Substitutions in a minibinder against FtsE

The target is the bacterial cell division ATP-binding protein FtsE.

Target sequence: MIEFIHVCKTYKPEWPILQDINLRIDTGEFVVITGKSGSGKSTLLHLVYMEEFPTSGQVVVDGVNSHTVKRRRIPLLRRRLGMVFQEFHLLSDRTVYENVELPLLLAGCPRGEIKKRILKVLSYTGMAHRMHERPPSLSSGEKQRVCIARAIVNDPIALLADEPTGNLDPDHSDEILQLLRNIHRSGKAVVIATHHPELLKRLSGRRICVEQGRILEDRKAAE

Starting binder sequence: MEDEEVNEFFNLLVSLGLNPEYFEERYEKDLTAEDLIKLIIEYFKDDDGDDDELDEDEEEMLQNIINVVIDFMERIERENRRRQ

Predicted starting complex, target first:
């Protein structure tokens, strides 16, 4: 599914972001990437999403290799991935419904199926009753639920979440983490990057600790 | 576009799966919808030394993205009229 092969990433020679990352994430895994701010966690996710590219080595995502991928093919790859950003990137000029609709429009979803799919994911994420609201009227927890709905509406093979609870209080954080776990139980791979160790105690997924751009630990899921 | 609308445009680019850096390097405040569509077409066709024609999937994605961008620009125009 996802493979990092001797991946290095640097913007300045004195400040490498990632150093010789070798990592494989298989279909259906629940993976939590941990580390301090600045450790390289978000960069790993950006490489999977092909927002950024390795300085050396390669990333392979669903058979698409970072070495050979053409820029015009990246949106096609991203259609098969769901991404939840630390910044929401919701469009304030349109409703919750219309924000969640975008991935379906890009995928060319048959018009007769669009409303049904949107209503299904909005109900699943607890936002159906707010579907006509615009993002400025939403709380951070509600915005995150919309981002998750948008990320899963195309039925992706994997969901990538960068600090999905970073802007949330503990109660709302629990709700978001449970939602991510339910998405994993549906058969999707879920990869979460977070620096909050307290939240990790409630997650039973594979744990990958990143420090100073290196993988220090790669632990199997705790029972 | 105003600064707020520029930020919304970049949020749109992220949602469309496009690289915002490509557009940041080429963005000018006075760009029209036609200018933005031209940049998107260049994004798909002007790939590092590759002049190959788009395949069916690439062409469909390009058209879908263009349609979303046209809708975005029309929404901005409608919103600006309401402020008057």
């Amino acid at each position: 599914m996802i493979e990092f092969i001797h991946v290095c990433k640097t913007y300045k020679p004195e400040w490498p972001i990632l150093q010789d990352i070798n990592l494989r994430i298989d279909t259906g895994e629940f993976v939590v990437i941990t580390g301090k701010s600045g450790s390289g966690k978000s960069t790993l996710l950006h490489l999977v999403y092909m927002e950024e590219f390795p300085t050396s080595g390669q990333v392979v995502v669903d058979g698409v290799n970072s070495h050979t991928v053409k820029r015009r093919r990246i949106p096609l790859l991203r259609r098969r991935l769901g991404m939840v950003f630390q910044e929401f990137h919701l469009l304030s000029d349109r409703t919750v419904y219309e924000n969640v609709e975008l991935p379906l429009l890009l995928a060319g979803c048959p018009r007769g199926e669009i409303k049904k799919r949107i209503l299904k994911v909005l109900s699943y994420t607890g936002m159906a009753h707010r579907m006509h609201e615009r993002p400025p009227s939403l709380s951070s927890g509600e915005k995150q639920r919309v981002c998750i709905a948008r990320a899963i509406v195309n039925d992706p093979i994997a969901l990538l979440a960068d600090e999905p609870t970073g802007n949330l209080d503990p109660d709302h954080s629990d709700e978001i983490l449970q939602l991510l776990r339910n998405i994993h139980r549906s058969g999707k791979a879920v990869v979460i990057a977070t620096h909050h160790p307290e939240l990790l105690k409630r997650l039973s997924g594979r744990r990958i600790c990143v420090e100073q751009g290196r993988i220090l630990e790669d632990r199997k899921a705790a029972e | 576009m105003e600064d707020e609308e520029v930020n919304e445009f970049f949020n749109l680019l992220v949602s469309l799966g496009l690289n915002p850096e490509y557009f940041e390097e080429r963005y000018e405040k006075d760009l029209t919808a036609e200018d933005l569509i031209k940049l998107i077409i260049e994004y798909f066709k002007d790939d590092d030394g590759d002049d190959d024609e788009l395949d069916e999937d690439e062409e469909e994605m390009l058209q879908n993205i263009i349609n979303v961008v046209i809708d975005f620009m029309e929404r901005i125009e409608r919103e600006n009229r309401r402020r008057q």

All structures and binding outcomes here are computed predictions, with no measured affinities behind them.

1. The first candidate makes the substitutions D46Q and D47F in the starting binder, the initial template, and computed binding goes down sharply. Both positions lie in the acidic loop between binder helices 3 and 4. D46 forms a hydrogen bond through its backbone to target R71, whereas Q46 makes no lasting contact. D47 lies against target K70 and R71, hydrogen-bonds to the R71 backbone and forms a salt bridge with R72; F47 only rests against R71. Binder Y43 also loses its backbone hydrogen bond to R71. Removing neighboring negative charges beside this basic patch is a plausible cause, although the effects cannot be separated. The template is kept.

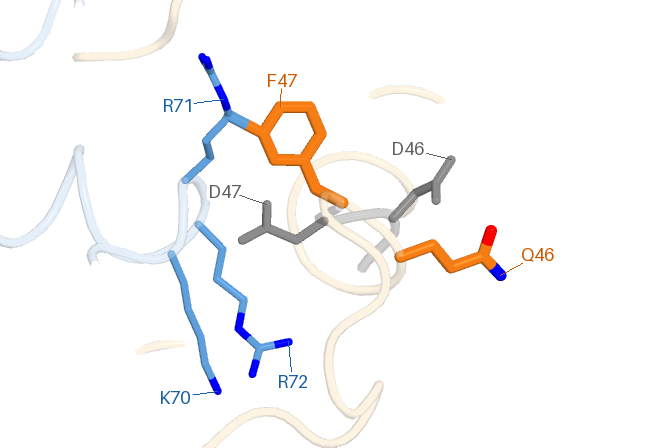
D46Q and D47F near target K70, R71 and R72, with old side chains in gray, new ones in orange and target residues in blue. Throughout, dashed lines are the polar contacts of just the one model drawn; the text counts only contacts that most of the models share.

2. With E4Q, near the start of binder helix 1, predicted binding is unchanged. Neither the glutamate nor the glutamine makes a persistent contact with FtsE, so the lost charge has no evident partner to miss. The template retains E4.

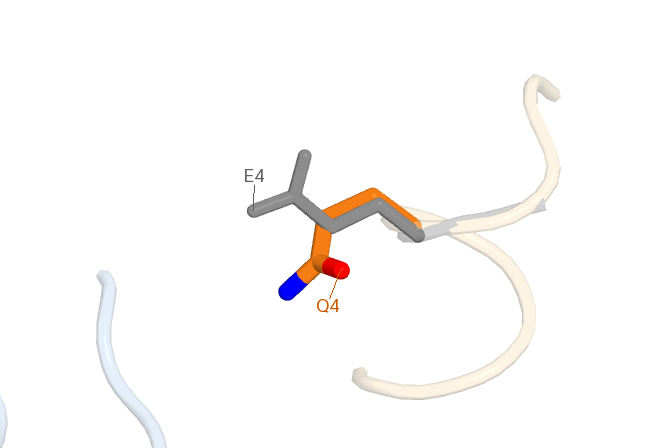
E4Q, with no target residue close enough to be drawn.

3. R82E, at the far end of binder helix 4, is predicted to be tolerated. Position 82 stays off the interface with either charge. Binder E79 now sits near the like-charged target D93, with no apparent cost. The substitution is not carried forward.

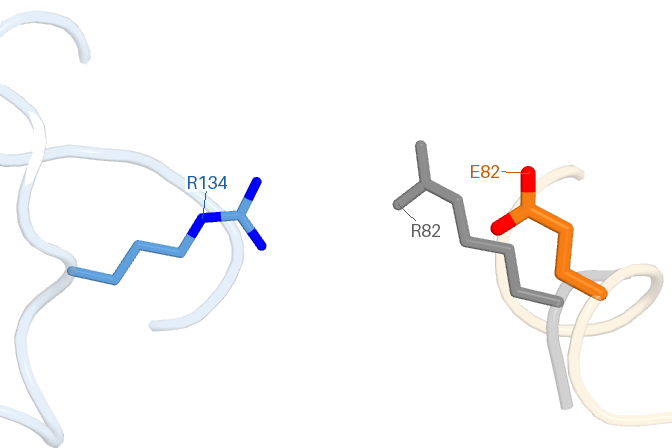
R82E with target R134.

4. The next candidate carries E79D, also in binder helix 4, and computed binding stays level. E79 only grazes target R134, and the shorter aspartate has no regular contact at all. So marginal an encounter appears to contribute little, and the template stays as it is.

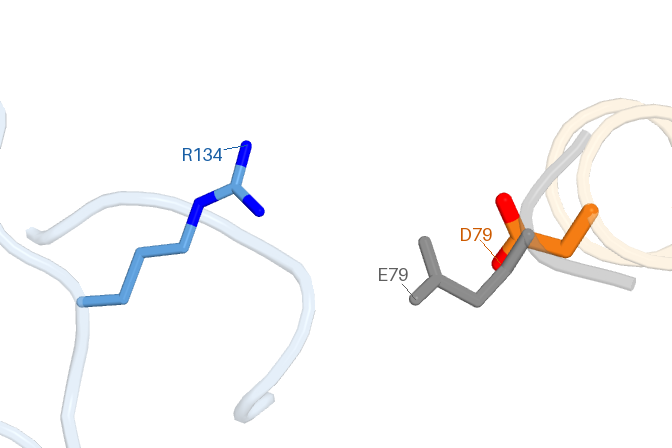
E79D with target R134.

5. F44E, in binder helix 3, is predicted to be damaging. The phenylalanine ring lies against target R72, while the glutamate only brushes R71, R72 and P75 and forms no salt bridge. Elsewhere, binder I65 gains contact with target P75, but binder V68 loses target L105. An arginine offers a flat guanidinium group and a hydrocarbon stem as well as a charge, and this position seems better suited to covering that surface with a ring. F44 remains.

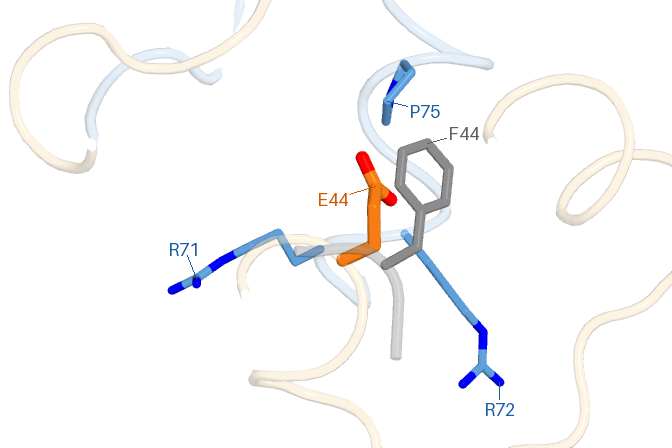
F44E with target R71, R72 and P75.

6. For V68I, in binder helix 4, predicted binding is improved. Valine contacts target L105; isoleucine keeps that contact and also reaches L106. The extra carbon probably buries more of this hydrophobic patch on a target helix while preserving the branched shape of the side chain. Because the substitution is made alone, the gain can be assigned to it. This candidate becomes the template.

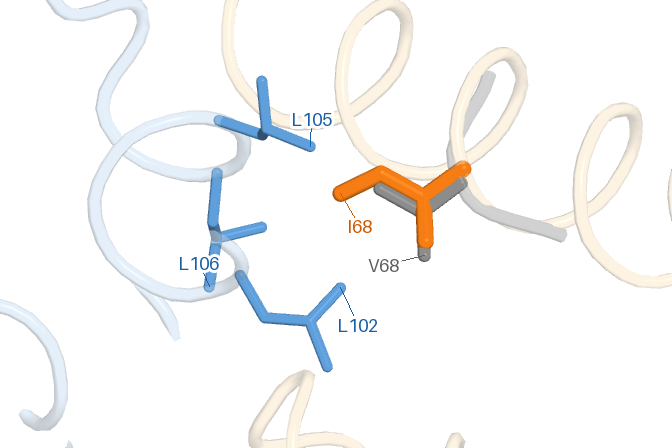
V68I with target L102, L105 and L106.

7. Combining E42V in binder helix 3 with N64E in helix 4 reduces predicted binding. Position 42 is only in glancing contact with target R71, before and after. N64, however, lies against target L106 and hydrogen-bonds to its backbone, while E64 hardly engages L105 or L106. Glutamate cannot donate a hydrogen bond as an amide does, and it brings a charge to a nonpolar patch. Binder L12 and I68 also lose their contacts with target L102 and L105, respectively. The contacts point to N64E as the likelier cause, without isolating it. Neither substitution is kept.

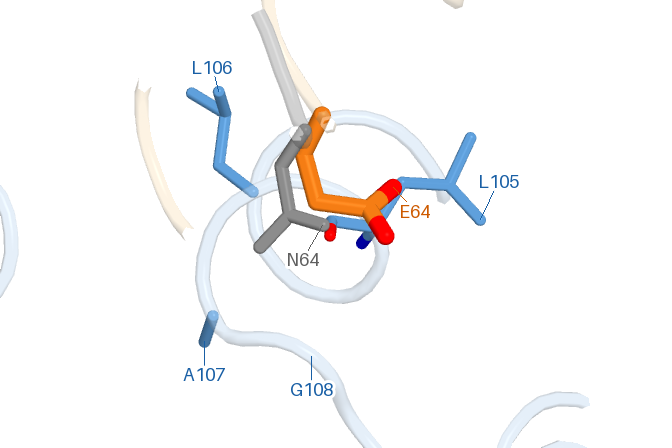
N64E with target L105, L106, A107 and G108.

8. The candidate with L54G and M61V shows a drop in computed binding. L54, in the binder's acidic loop, rests against target R72, and glycine leaves no side chain to do so. M61, in helix 4, spans target P75, L76, R79 and L106, whereas the short valine reaches only P75. Binder F44 picks up contacts with target R71 and P75, but binder Y22 and D46 lose R71, and binder D50 loses its salt bridge to target K70. Both substitutions remove nonpolar surface, and either could account for the decline. The template is unchanged.

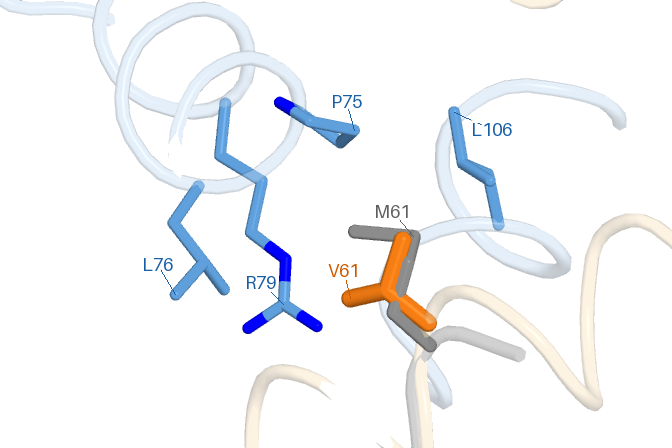
M61V with target P75, L76, R79 and L106.

9. M61L together with R75A, both in binder helix 4, is predicted to be tolerated. Leucine gives up target R79 but still covers P75, L76 and L106, much more of the site than valine does. Binder R75 forms a salt bridge with target E98 while lying against the like-charged R94; alanine loses the bridge and scarcely meets R94. The lost attraction and the relieved repulsion may roughly cancel, although the paired substitutions could also offset each other. The template keeps M61 and R75.

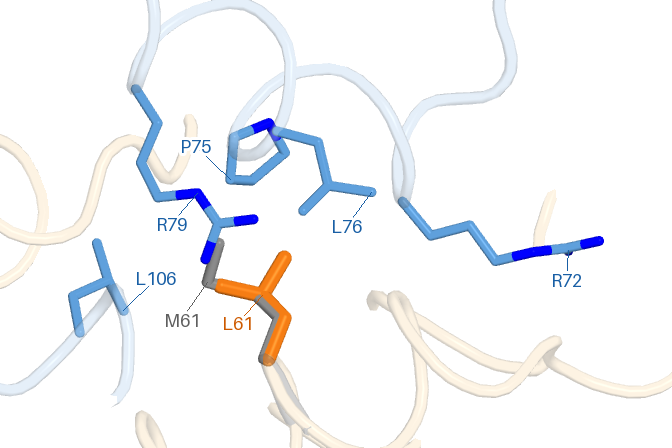
M61L with target R72, P75, L76, R79 and L106.

10. E8D, in binder helix 1, leaves predicted binding about where it is. Glutamate lies along target L91 and S92 and hydrogen-bonds to the S92 backbone. Aspartate loses the packing but hydrogen-bonds to both the backbone and the side chain of S92, and binder N11 gains a hydrogen bond to the backbone of target L90. Both acids sit near the negative charge of target D93. The trade of packing for polar contact looks even, and E8 stays.

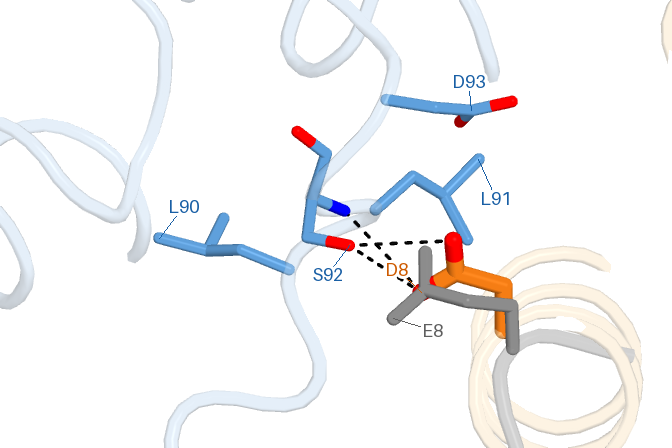
E8D with target L90, L91, S92 and D93.

11. When Y22S in binder helix 2 is paired with E58D in helix 4, predicted binding is greatly reduced. The tyrosine ring lies against target R71, and serine makes no such contact. D58 keeps the salt bridges that E58 forms with target R72 and R73, but no longer packs against those residues. Nearby, binder D57 loses target L76, and binder M61 loses target R79 and L106. A new salt bridge from binder D46 to target R71 does not compensate. The result suggests that charge pairing alone is insufficient around these arginines, though the share of each substitution is unknown. Both are dropped.

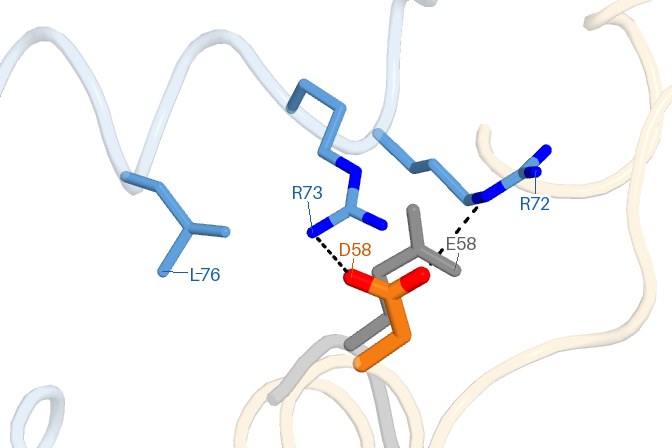
E58D with target R72, R73 and L76.

12. N11F in binder helix 1 and Y43K in helix 3 are together predicted to be severely damaging. N11 both touches and hydrogen-bonds to target H89; phenylalanine preserves only the nonpolar contact. Y43 lies against target R71 and hydrogen-bonds to it through the backbone, whereas K43 disengages, perhaps because it brings positive charge to an already basic region. Binder V14 also loses target H89, and binder Y22 and D46 lose R71. With separate parts of the interface disturbed at once, neither substitution can be singled out. The template stands.

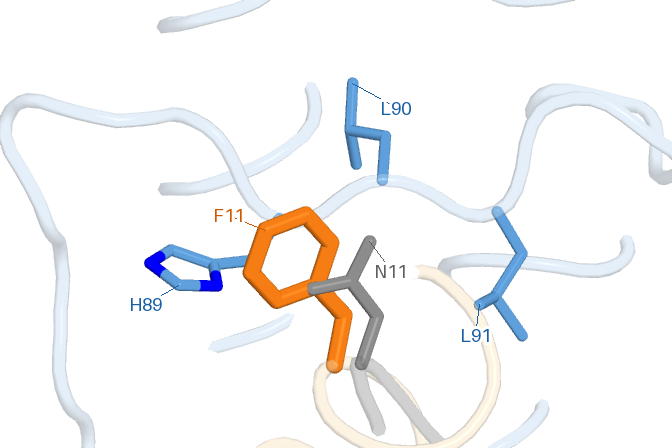
N11F with target H89, L90 and L91.

13. Computed binding goes down for the candidate carrying L12E and D52Y. L12, in binder helix 1, sits against target L91 and L102, and glutamate exchanges these contacts for a salt bridge with target R94. Binder N11 loses its hold on target H89, and binder E8 loses L91. In the acidic loop, Y52 packs against and hydrogen-bonds to target R72, which D52 only skims in the template, and binder D46 engages R71 more closely. Since the loop gains contacts, the likelier cause is the charge replacing a leucine at a hydrophobic site. Neither substitution is retained.

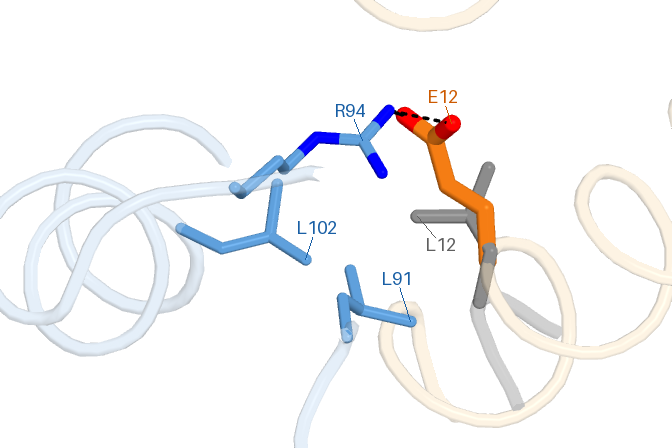
L12E with target L91, R94 and L102.

14. D47A with M61F gives no appreciable change in predicted binding. Binder A47 still touches target R71, but loses the aspartate's hydrogen bond to the R71 backbone and its contact with K70. Binder F61 covers the same target residues as methionine: P75, L76, R79 and L106. Unless F61 is masking a cost, D47 is not essential, so the large decline in candidate 1 may owe more to D46Q, to the bulk of F47 or to their combination. The template is left as it is.

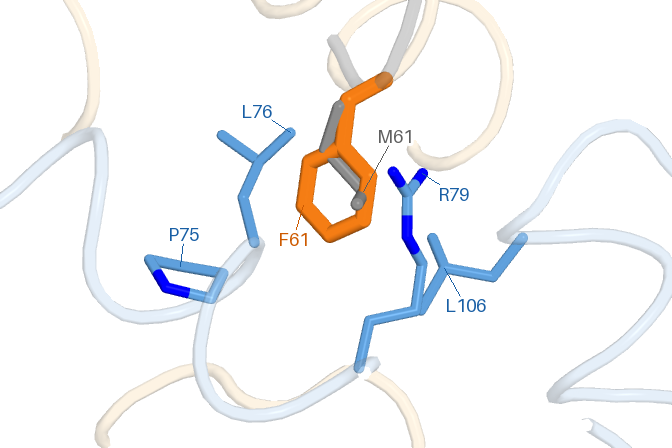
M61F with target P75, L76, R79 and L106.

15. The pair Y22W and D57E is predicted to be advantageous. Binder W22 keeps the contact with target R71, offering a broader ring than tyrosine. In binder helix 4, D57 only rests against target L76; E57 does the same and also forms salt bridges with target R73 and R79. The extra methylene apparently brings the carboxylate within reach of these arginines. That is the more visible change, but the tryptophan may contribute too. Both substitutions enter the template.

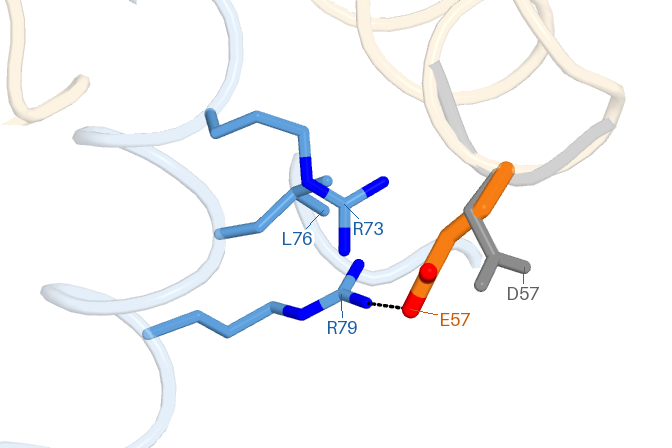
D57E with target R73, L76 and R79.

16. With N11D and S15V, both in binder helix 1, computed binding goes up. D11 preserves the packing and the hydrogen bond with target H89, the latter of which F11 lacks in candidate 12. S15 hydrogen-bonds to target R150, while valine instead lies against R150 and reaches L102. Binder R75 also gains a hydrogen bond to the backbone of target D93. Added hydrophobic burial at position 15 could explain the gain, but neither substitution is tested alone. Both are carried forward.

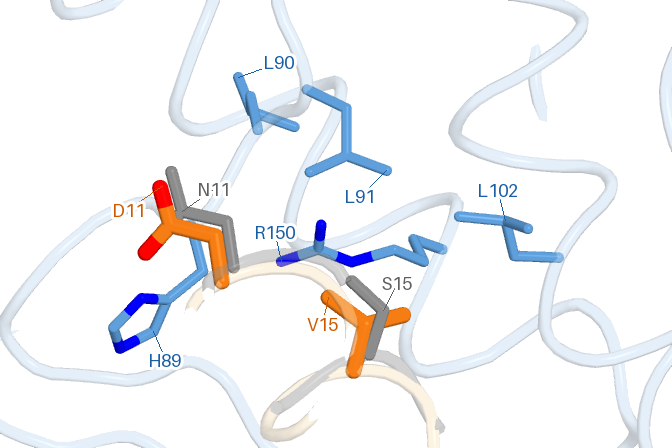
N11D and S15V with target H89, L90, L91, L102 and R150.

Candidate 16 is the best design overall. It differs from the start by N11D, S15V, Y22W, D57E and V68I, and its predicted binding is much improved, with a confidently modelled interface.

Final binder sequence: MEDEEVNEFFDLLVVLGLNPEWFEERYEKDLTAEDLIKLIIEYFKDDDGDDDELDEEEEEMLQNIINIVIDFMERIERENRRRQ

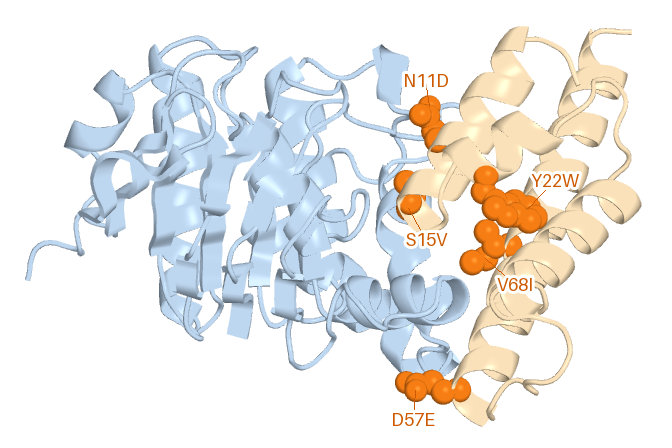
The final complex, with the target in pale blue, the binder in pale orange and side chains that differ from the start as orange spheres.

Against FtsE, the predictions favor nonpolar side chains over target L91, L102, L105 and L106, supplied by binder L12, V15, L16 and I68. Position 61 appears to need a sizeable hydrophobic residue, such as methionine, leucine or phenylalanine, to span target P75, L76 and L106. Alongside these, the favored designs have small hydrogen-bonding groups: aspartate or asparagine at binder position 11 for target H89, and asparagine at 64 for the L106 backbone.

At the target's basic stretch from K70 to R79, the predictions favor both surface coverage and negative charge. Binder W22, Y43, F44 and L54 lie against target R71 and R72, while the acidic loop and the long glutamates at 57 and 58 supply salt bridges. Binder positions 4, 79 and 82 appear to matter little. The substitutions to avoid, with the caveat that most are tested in pairs, are those that remove the rings at 22, 43 or 44, shorten the side chains at 54, 58 or 61, put a charge at 12 or 64, or strip both acids from 46 and 47.